Researcher: The target is a bacterial 3-hydroxybutyryl-CoA dehydrogenase: MHNQHIHSITIVGAGTMGNGIAHVCAMAGFPVKLMDSSEEQLRMALQTIEKNLTRMAEKQKIKPIEVGASLARIQTFTDTKQAVSGADMVLEVVPEQLSLKKQIWSQIEQGIDSKRLKQTIFATNTSSISISELAEGITHPENMIGMHFFNPVPVMSLVEIILGNKTSEQTFKTVESLTSELGKTPIRVHDFPGFVSNRILMPMINEAIYALHEGVAEKEAIDQVMTLGMAHPMGPLRLADFIGLDVCLNIMNVLHKGFQDDKYTPCPLLREMVDNGHLGNKTGQGFYIYEV

The starting minibinder is: MSFFDDIEFVEDILDALQDQTSSPSNQSHAEKLKEMLRNGDNDELKDELIDFLAKLRYEEDMSAEDTIQVISLFAARFLR

The predicted pose of the binder on its target:
């Protein structure tokens, strides 16, 4: 019998993603506790939420009364313990660094009564970090789950629900139901390196780099085959430059190490370009030349 | 009513991105994109969108995954 119900949500981190998630939760009728150590970030978050809600009301997507009502559901905090006390779910939206997330989760657990820990859902908006690894430091790892939203959160329908190796089916069902109540489409994903998009996209880019490296075709030809022949909005080598070659190399290394499979070996040309400081758009040069 | 729903959806994305930035230059860029969308200038819209998203990615720390999703959603609706 499932007897868990989410009435209140604490969001830790009031950056762009955190304010968007707070917006959506509040608009769906949930009381929200929004925590950030920076009072300025909290003020800016509320200003952004109000601006976006006001625009939605002007476009008749919500009633004008819902602007004030939604904002009134959001309470801000600078103290972690106060923010997480009594929470049914805590959603962590801090920078994408494993050590920082582990530190934050330790602080969150310390703020929750030990009797409540068993029932509290711990969600993270990670795009890349292993849920199973984060759960290693959690008292009840069956309650740790990924909820990956996409920017801009108020508009994007997709939420990836990522299950770690210990995440319970009950936790998944509760979060799946919550995601649907937020007006989002929950997609079940298991905690493998690269999840879905990086697991598919980065090897595709790496293969394009191998094709260039091996002399299959010139860079422009490789990209044009994909844009003209496969209707890609951007060719893979141009896309690598847009993402950043250092980011592409790092993700390929994560896939290679995580799967222990040489199929994910980064192309030597990719490593060479990164070592030479040719990182793409952000450095003015990658596979192509850019004005910076 | 998918054509008008597509325009409204893409405008909603641009509105939300515009609301996230405090940069007057990036706000003006979002307005330019909305004007191009309303004028039906789809050939130049893609390149201008990519330039805008590059600014958001590197000036305002928008993730690569989010920028790629935005480009893909625009392309699915306006590339043909």
């Amino acid at each position: 019998m499932h007897n868990q119900h989410i009435h209140s949500i604490t969001i830790v981190g009031a950056g762009t993603m955190g304010n968007g998630i707070a917006h959506v939760c509040a608009m769906a009728g949930f009381p929200v506790k929004l925590m950030d150590s920076s009072e300025e970030q909290l003020r800016m978050a509320l200003q952004t939420i109000e601006k976006n809600l006001t625009r939605m009301a002007e476009k008749q997507k919500i009633k004008p009364i819902e602007v004030g009502a939604s904002l009134a559901r959001i309470q801000t905090f600078t103290d972690t313990k106060q923010a997480v006390s009594g929470a049914d779910m805590v959603l962590e939206v801090v920078p994408e660094q494993l050590s920082l997330k582990k530190q934050i989760w330790s602080q969150i657990e310390q703020g929750i009564d030990s009797k409540r820990l068993k029932q509290t859902i711990f969600a993270t908006n990670t795009s890349s970090i292993s849920i199973s690894e984060l759960a290693e430091g959690i008292t009840h790892p069956e309650n740790m789950i990924g909820m990956h939203f996409f920017n801009p959160v108020p508009v994007m329908s997709l939420v990836e629900i990522i299950l770690g190796n210990k995440t319970s089916e009950q936790t998944f069902k509760t979060v799946e139901s919550l995601t649907s109540e937020l007006g989002k489409t929950p997609i079940r994903v298991h905690d493998f390196p690269g999840f879905v998009s990086n697991r598919i996209l980065m090897p595709m880019i790496n293969e394009a780099i191998y094709a260039l490296h091996e002399g299959v075709a010139e860079k422009e030809a490789i990209d044009q085959v994909m844009t003209l022949g496969m209707a890609h909005p951007m060719g893979p080598l141009r896309l690598a430059d847009f993402i950043g070659l250092d980011v592409c190399l790092n993700i390929m290394n994560v896939l290679h190490k995580g799967f222990q499979d040489d199929k994910y070996t980064p192309c030597p040309l990719l490593r060479e370009m990164v070592d030479n400081g040719h990182l793409g758009n952000k450095t003015g040069q990658g596979f192509y030349i850019y004005e910076v | 009513m998918s054509f008008f729903d597509d325009i409204e959806f893409v405008e909603d994305i641009l509105d939300a991105l515009q609301d996230q930035t405090s940069s007057p230059s990036n706000q003006s860029h979002a307005e330019k994109l909305k004007e191009m969308l309303r004028n039906g200038d789809n050939d130049e819209l893609k390149d201008e969108l990519i330039d805008f998203l590059a600014k958001l990615r590197y000036e305002e720390d928008m993730s690569a995954e989010d920028t790629i999703q935005v480009i893909s959603l625009f392309a699915a609706r306006f590339l043909r």

Modeller: All structures and binding outcomes here are predictions from computer models of the complex, not measurements.

Researcher: What does the first trial, Asp15→Gly/Asp19→Asn/Met62→Ile/Leu73→Asn, do to the binder?

Modeller: It is predicted to impair binding. In binder helix 1, Asp15 forms salt bridges with target Arg55 and Lys59, and Asp19 with Arg55. The neutral replacements lose these, while Asn73 in helix 4 scarcely reaches target Met156. The starting sequence remains the working design, which changes only with a predicted improvement.

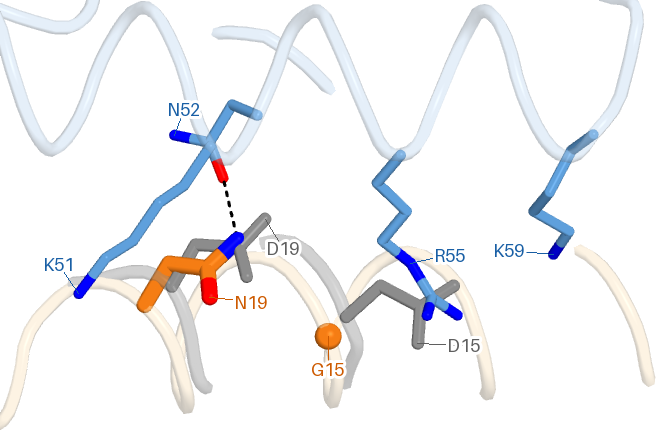
Asp19→Asn and Asp15→Gly near target Lys51, Asn52, Arg55 and Lys59, with old side chains gray, new ones orange and target residues blue. The close-ups each come from a single predicted structure, whose polar contacts are dashed; the discussion ignores those that don't recur across predictions.

Researcher: And Glu11→His/Leu53→Val/Asp66→Glu/Arg80→Gln?

Modeller: That set is predicted to impair binding severely. Asp66 in helix 4 hydrogen-bonds to the backbone of target Asn151. Glutamate still bonds to that residue, but no longer to its backbone, and binder Glu65 and Ile68 lose packing. The extra length may unsettle the helix, though the other substitutions could contribute.

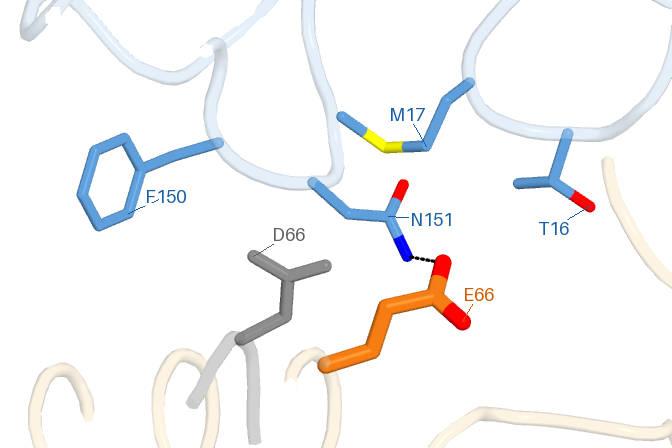
Asp66→Glu beside target Phe150 and Asn151.

Researcher: What about Asp15→Glu/Leu17→Met/Arg57→Glu/Glu65→Asp?

Modeller: Binding is predicted to be greatly impaired. Arg57 in helix 3 hydrogen-bonds to the backbone of target Ile243, whereas glutamate, lacking a side-chain donor, makes no lasting contact. Glu15 loses the salt bridge to target Arg55, and Asp65 trades target Phe150 and Ser197 for Ser127 and Asn198.

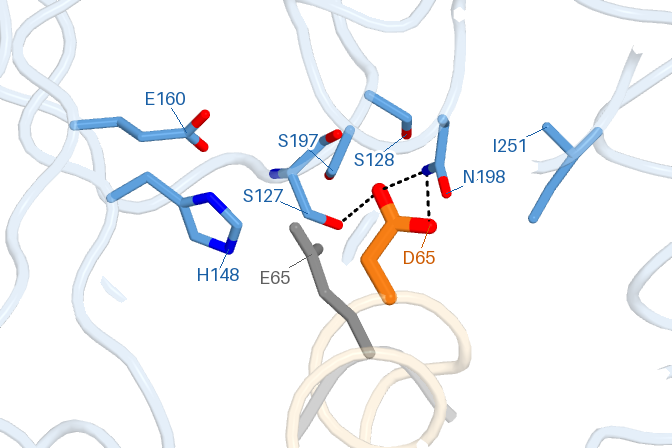
Glu65→Asp among target Ser127, Glu160, Ser197 and Asn198.

Researcher: How does Tyr58→Asn/Asp66→Glu/Gln69→Val fare?

Modeller: It is predicted to impair binding sharply. Tyr58 in helix 3 bonds to the target backbone at Phe242 and Ile243 and rests against Lys282, contacts that asparagine seems too short to keep. Glu66 again loses its backbone bond, and Val69 retains target Phe150 but gives up Met156.

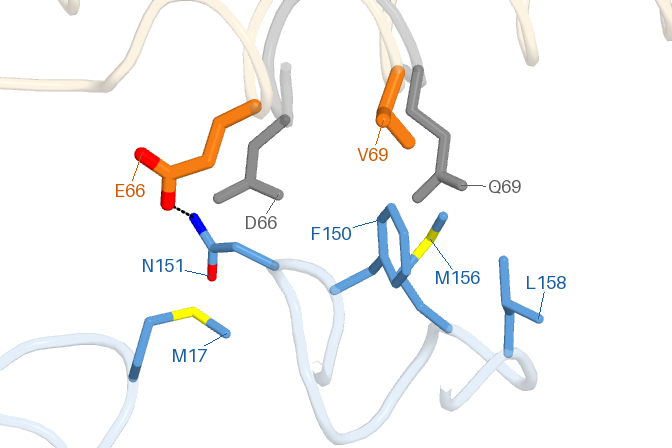
Asp66→Glu and Gln69→Val near target Phe150, Asn151 and Met156.

Researcher: What comes of Arg57→Thr/Met62→His/Glu65→Thr?

Modeller: A large impairment of binding is predicted. His62, in a binder loop, gains a hydrogen bond to target Asn151, but neither threonine keeps a stable contact. Losing their predecessors' hold on target Ile243, Phe150 and Ser197 probably outweighs that gain.

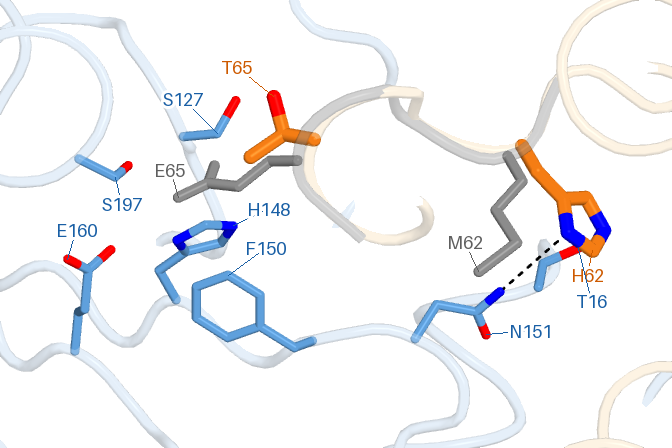
Glu65→Thr and Met62→His near target Phe150, Asn151 and Ser197.

Researcher: And Asp15→Gln/Gln18→Arg/Gln20→Ile/Tyr58→Asp?

Modeller: These are predicted to impair binding heavily. Gln15 cannot form salt bridges, Ile20 drops the hydrogen bond to target Asn151, and Asp58 loses the tyrosine's backbone bonds. Helix 1 also becomes less negative, which may suit the target's nearby lysines and arginine poorly.

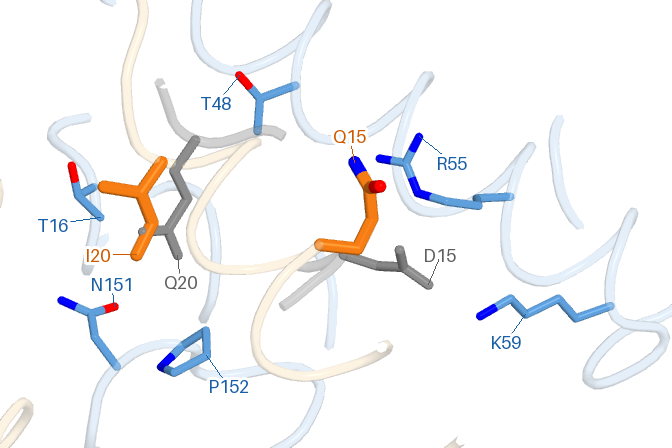
Gln20→Ile and Asp15→Gln near target Thr16, Arg55, Lys59 and Asn151.

Researcher: What happens with Phe9→Leu/Asp19→Gln/Gln20→Thr/Tyr58→Ser?

Modeller: The prediction is strongly impaired binding. Thr20 lets go of target Thr16 and Asn151, Ser58 keeps none of the tyrosine's contacts, and Leu9 only grazes target Val155. Each loss of Tyr58 accompanies a large setback, although none isolates it.

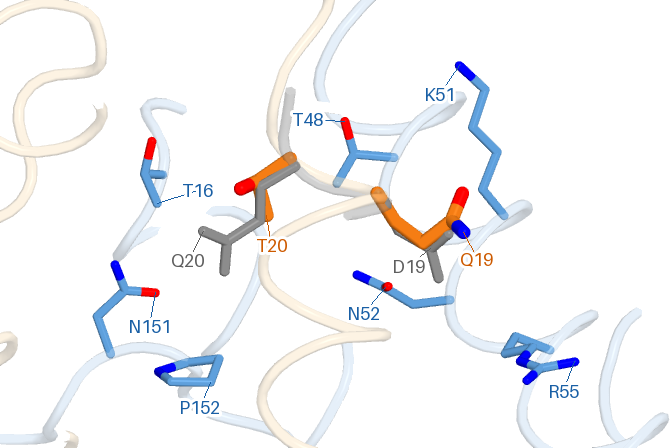
Asp19→Gln and Gln20→Thr near target Thr16, Lys51, Asn52 and Asn151.

Researcher: How about Asp19→Asn/Ala54→Gly/Glu65→Leu/Leu73→Glu?

Modeller: This combination is predicted to improve binding. Binder Glu65 lies close to target Glu160, pairing two negative charges. Leucine removes that pairing and settles against target Ser197 and Asn198. Relief of repulsion is a plausible explanation, since Asn19 loses a salt bridge and Gly54 loses packing, but binder Glu11 also gains a bridge to target Lys59. All four substitutions enter the working design.

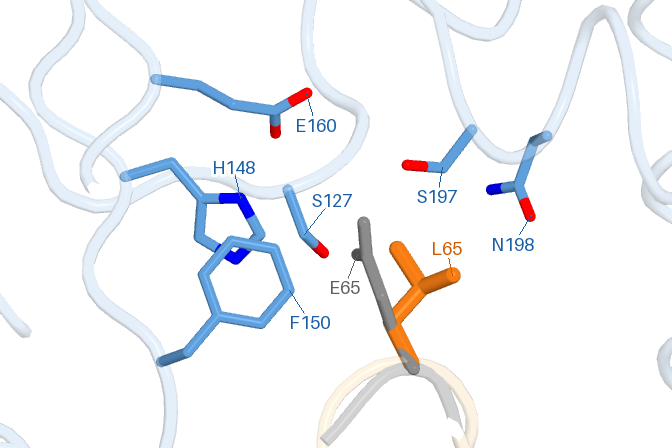
Glu65→Leu among target Phe150, Glu160, Ser197 and Asn198.

Researcher: From there, what does Phe9→Leu/Ile50→Met/Asp51→Ser/Leu79→Asn do?

Modeller: It is predicted to leave binding essentially unchanged, and is not kept. Met50 in helix 3 covers target Met234 and Phe242 as isoleucine does, and position 51 has no persistent contact either way. Asn79 releases target Pro233, but binder Phe78 picks it up, perhaps compensating.

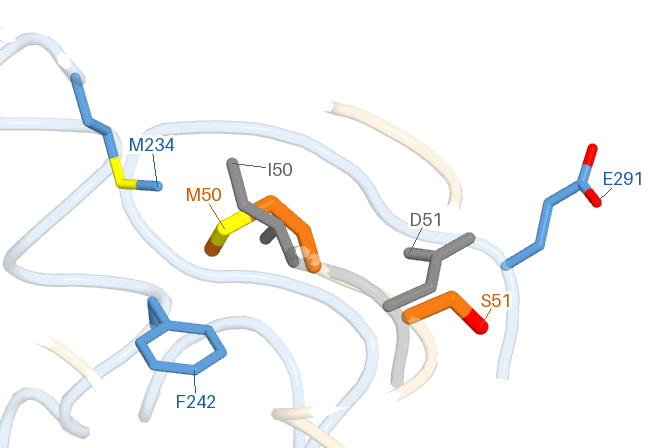
Ile50→Met and Asp51→Ser near target Met234, Phe242 and Glu291.

Researcher: And Asp15→Leu/Ile71→Leu/Glu73→Ser?

Modeller: Together they are predicted to impair binding. Leu15 forfeits the salt bridges to target Arg55 and Lys59, again suggesting that charge matters there. In helix 4, Leu71 swaps target Phe242 for Met234, and the short Ser73 hardly meets target Met156.

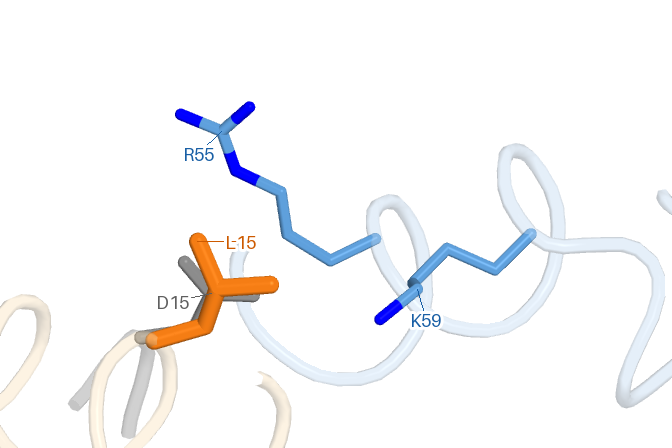
Asp15→Leu beside target Arg55 and Lys59.

Researcher: What is the result of Glu8→Trp/Phe9→Trp/Asp12→Gln?

Modeller: Impaired binding is predicted. Trp8 lies against target Lys59 and Lys61, and Trp9 against Val155 and Met156, but the salt bridges from binder Glu8 and Asp12 to those lysines disappear. Added bulk apparently does not replace charge pairing.

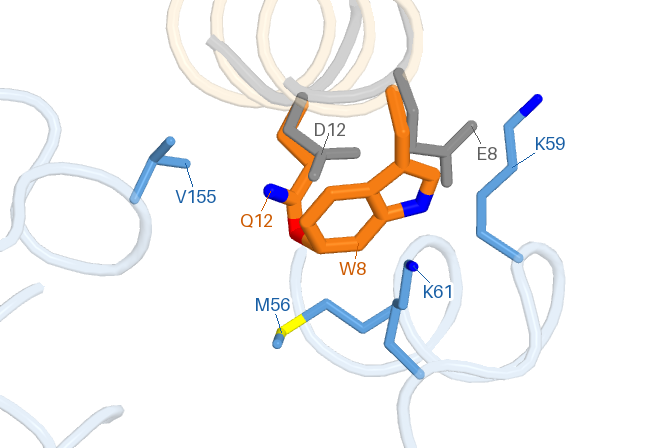
Asp12→Gln and Glu8→Trp near target Lys59, Lys61 and Val155.

Researcher: What about Leu53→Lys/Gly54→Lys/Glu73→Leu?

Modeller: This trial is predicted to impair binding greatly. The lysines in helix 3 bond to the target backbone at Phe242 and Glu291, but the binder shifts. Its Lys46 loses target Pro233, its Ile50 loses Met234, and position 73 leaves Met156. Accommodating two long, charged side chains may displace the helix.

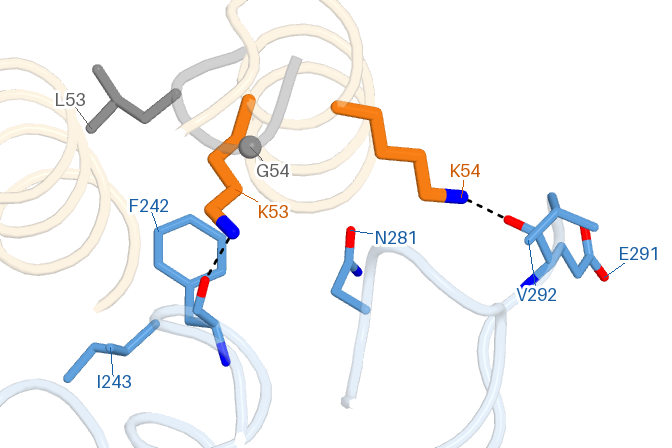
Leu53→Lys and Gly54→Lys near target Phe242 and Glu291.

Researcher: How does Glu8→Phe/Leu65→Met/Asp66→Glu compare?

Modeller: It is predicted to impair binding. Phe8 loses the salt bridge to target Lys61, and Glu66 loses both target Phe150 and the Asn151 backbone bond. Met65 stays packed, exchanging target Asn198 for Leu201, so its own effect is unclear.

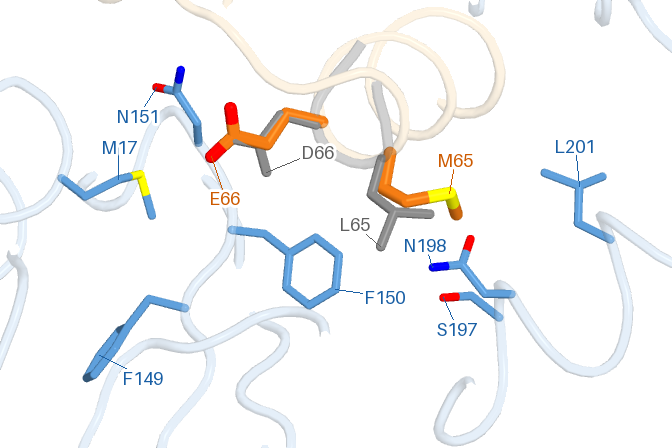
Asp66→Glu and Leu65→Met near target Phe150, Asn151, Ser197 and Leu201.

Researcher: And Ile50→Val/Met62→Gln/Val70→Ala?

Modeller: Binding is predicted to be impaired. Val50 keeps target Met234 and Phe242, and Gln62 gains a hydrogen bond to Asn151. However, Ala70 loses valine's glancing contacts, and binder Ile71 leaves target Pro233. Thinner hydrophobic packing may be responsible, but the contacts give no clear answer.

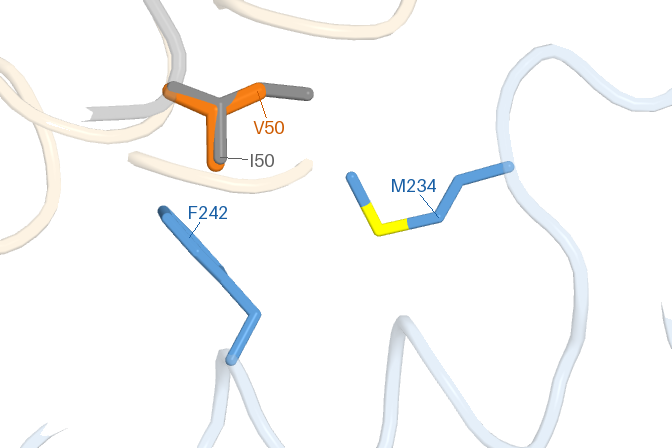
Ile50→Val beside target Met234 and Phe242.

Researcher: What does Ala16→Val/Lys46→Tyr/Arg57→His do?

Modeller: It is predicted to improve binding. In helix 1, Ala16 meets only target Pro152, while valine also reaches Asn52 and Pro154. Tyr46 and His57 preserve the bonds to the target backbone at Pro233 and Ile243, and binder Tyr58 gains packing against target Phe242 and Asn281. A closer fit may explain the gain, though no single substitution can be credited. All three join the working design.

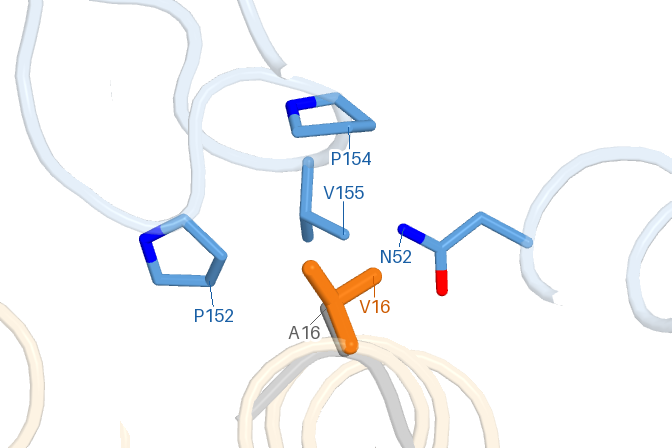
Ala16→Val among target Asn52, Pro152, Pro154 and Val155.

Researcher: And Glu11→Met/Val16→Phe/Leu17→Glu/Glu73→Ala?

Modeller: These are predicted to impair binding severely, and the modelled arrangement is too uncertain to assign contacts. Phenylalanine might overfill valine's space, Glu17 might put charge against nonpolar target Pro152, and Met11 cannot keep the salt bridges to target Arg55 and Lys59.

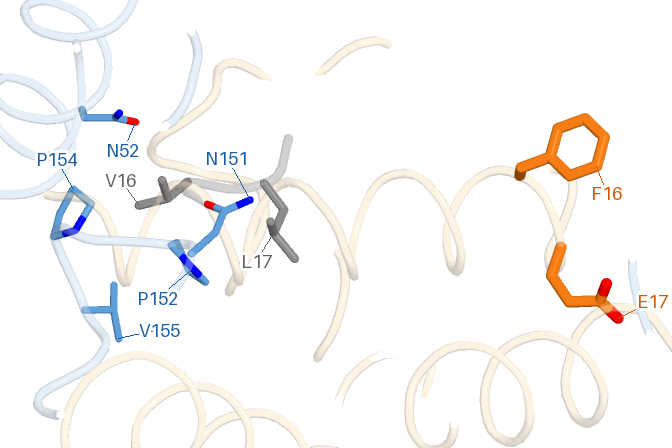
Val16→Phe and Leu17→Glu, overlaid on the working design's pose, near target Asn52, Pro152 and Pro154.

Researcher: Which design comes out best overall?

Modeller: The one carrying Ala16→Val/Asp19→Asn/Lys46→Tyr/Ala54→Gly/Arg57→His/Glu65→Leu/Leu73→Glu, which has a confidently modelled interface and is predicted to bind better than the start: MSFFDDIEFVEDILDVLQNQTSSPSNQSHAEKLKEMLRNGDNDELYDELIDFLGKLHYEEDMSALDTIQVISEFAARFLR

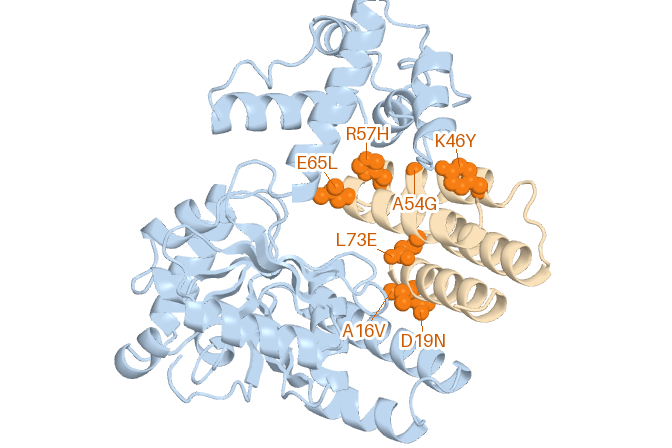
The whole final complex, with the target pale blue, the binder pale orange and side chains that differ from the start as orange spheres.

Researcher: So what does this target want from a binder?

Modeller: The substitutions come in groups, so single-position preferences are inferences. On helix 1, the predictions favor acidic residues at 8, 11, 12 and 15, facing target Arg55, Lys59 and Lys61. Hydrophobic residues at 9, 13, 16 and 17 cover the target loop from Pro152 to Met156, with valine a suitable size at 16, while binder Gln20 bonds to Asn151.

On helix 3, they favor side chains at 46, 57 and 58 that can hydrogen-bond to the target backbone, particularly Tyr58, and isoleucine or methionine at 50. On helix 4, they favor leucine at 65, near target Glu160, and the short Asp66 at the target's Asn151 backbone. Binder Ile68 and Ile71 cover the nonpolar patch around target Phe242 and Ile243.

The predictions argue against replacing Asp15, stripping charge from 8 and 12, shortening Tyr58, lengthening Asp66, or placing glutamate or threonine at 57. They also disfavor paired lysines at 53 and 54, and a bulky residue at 16 combined with a charge at 17.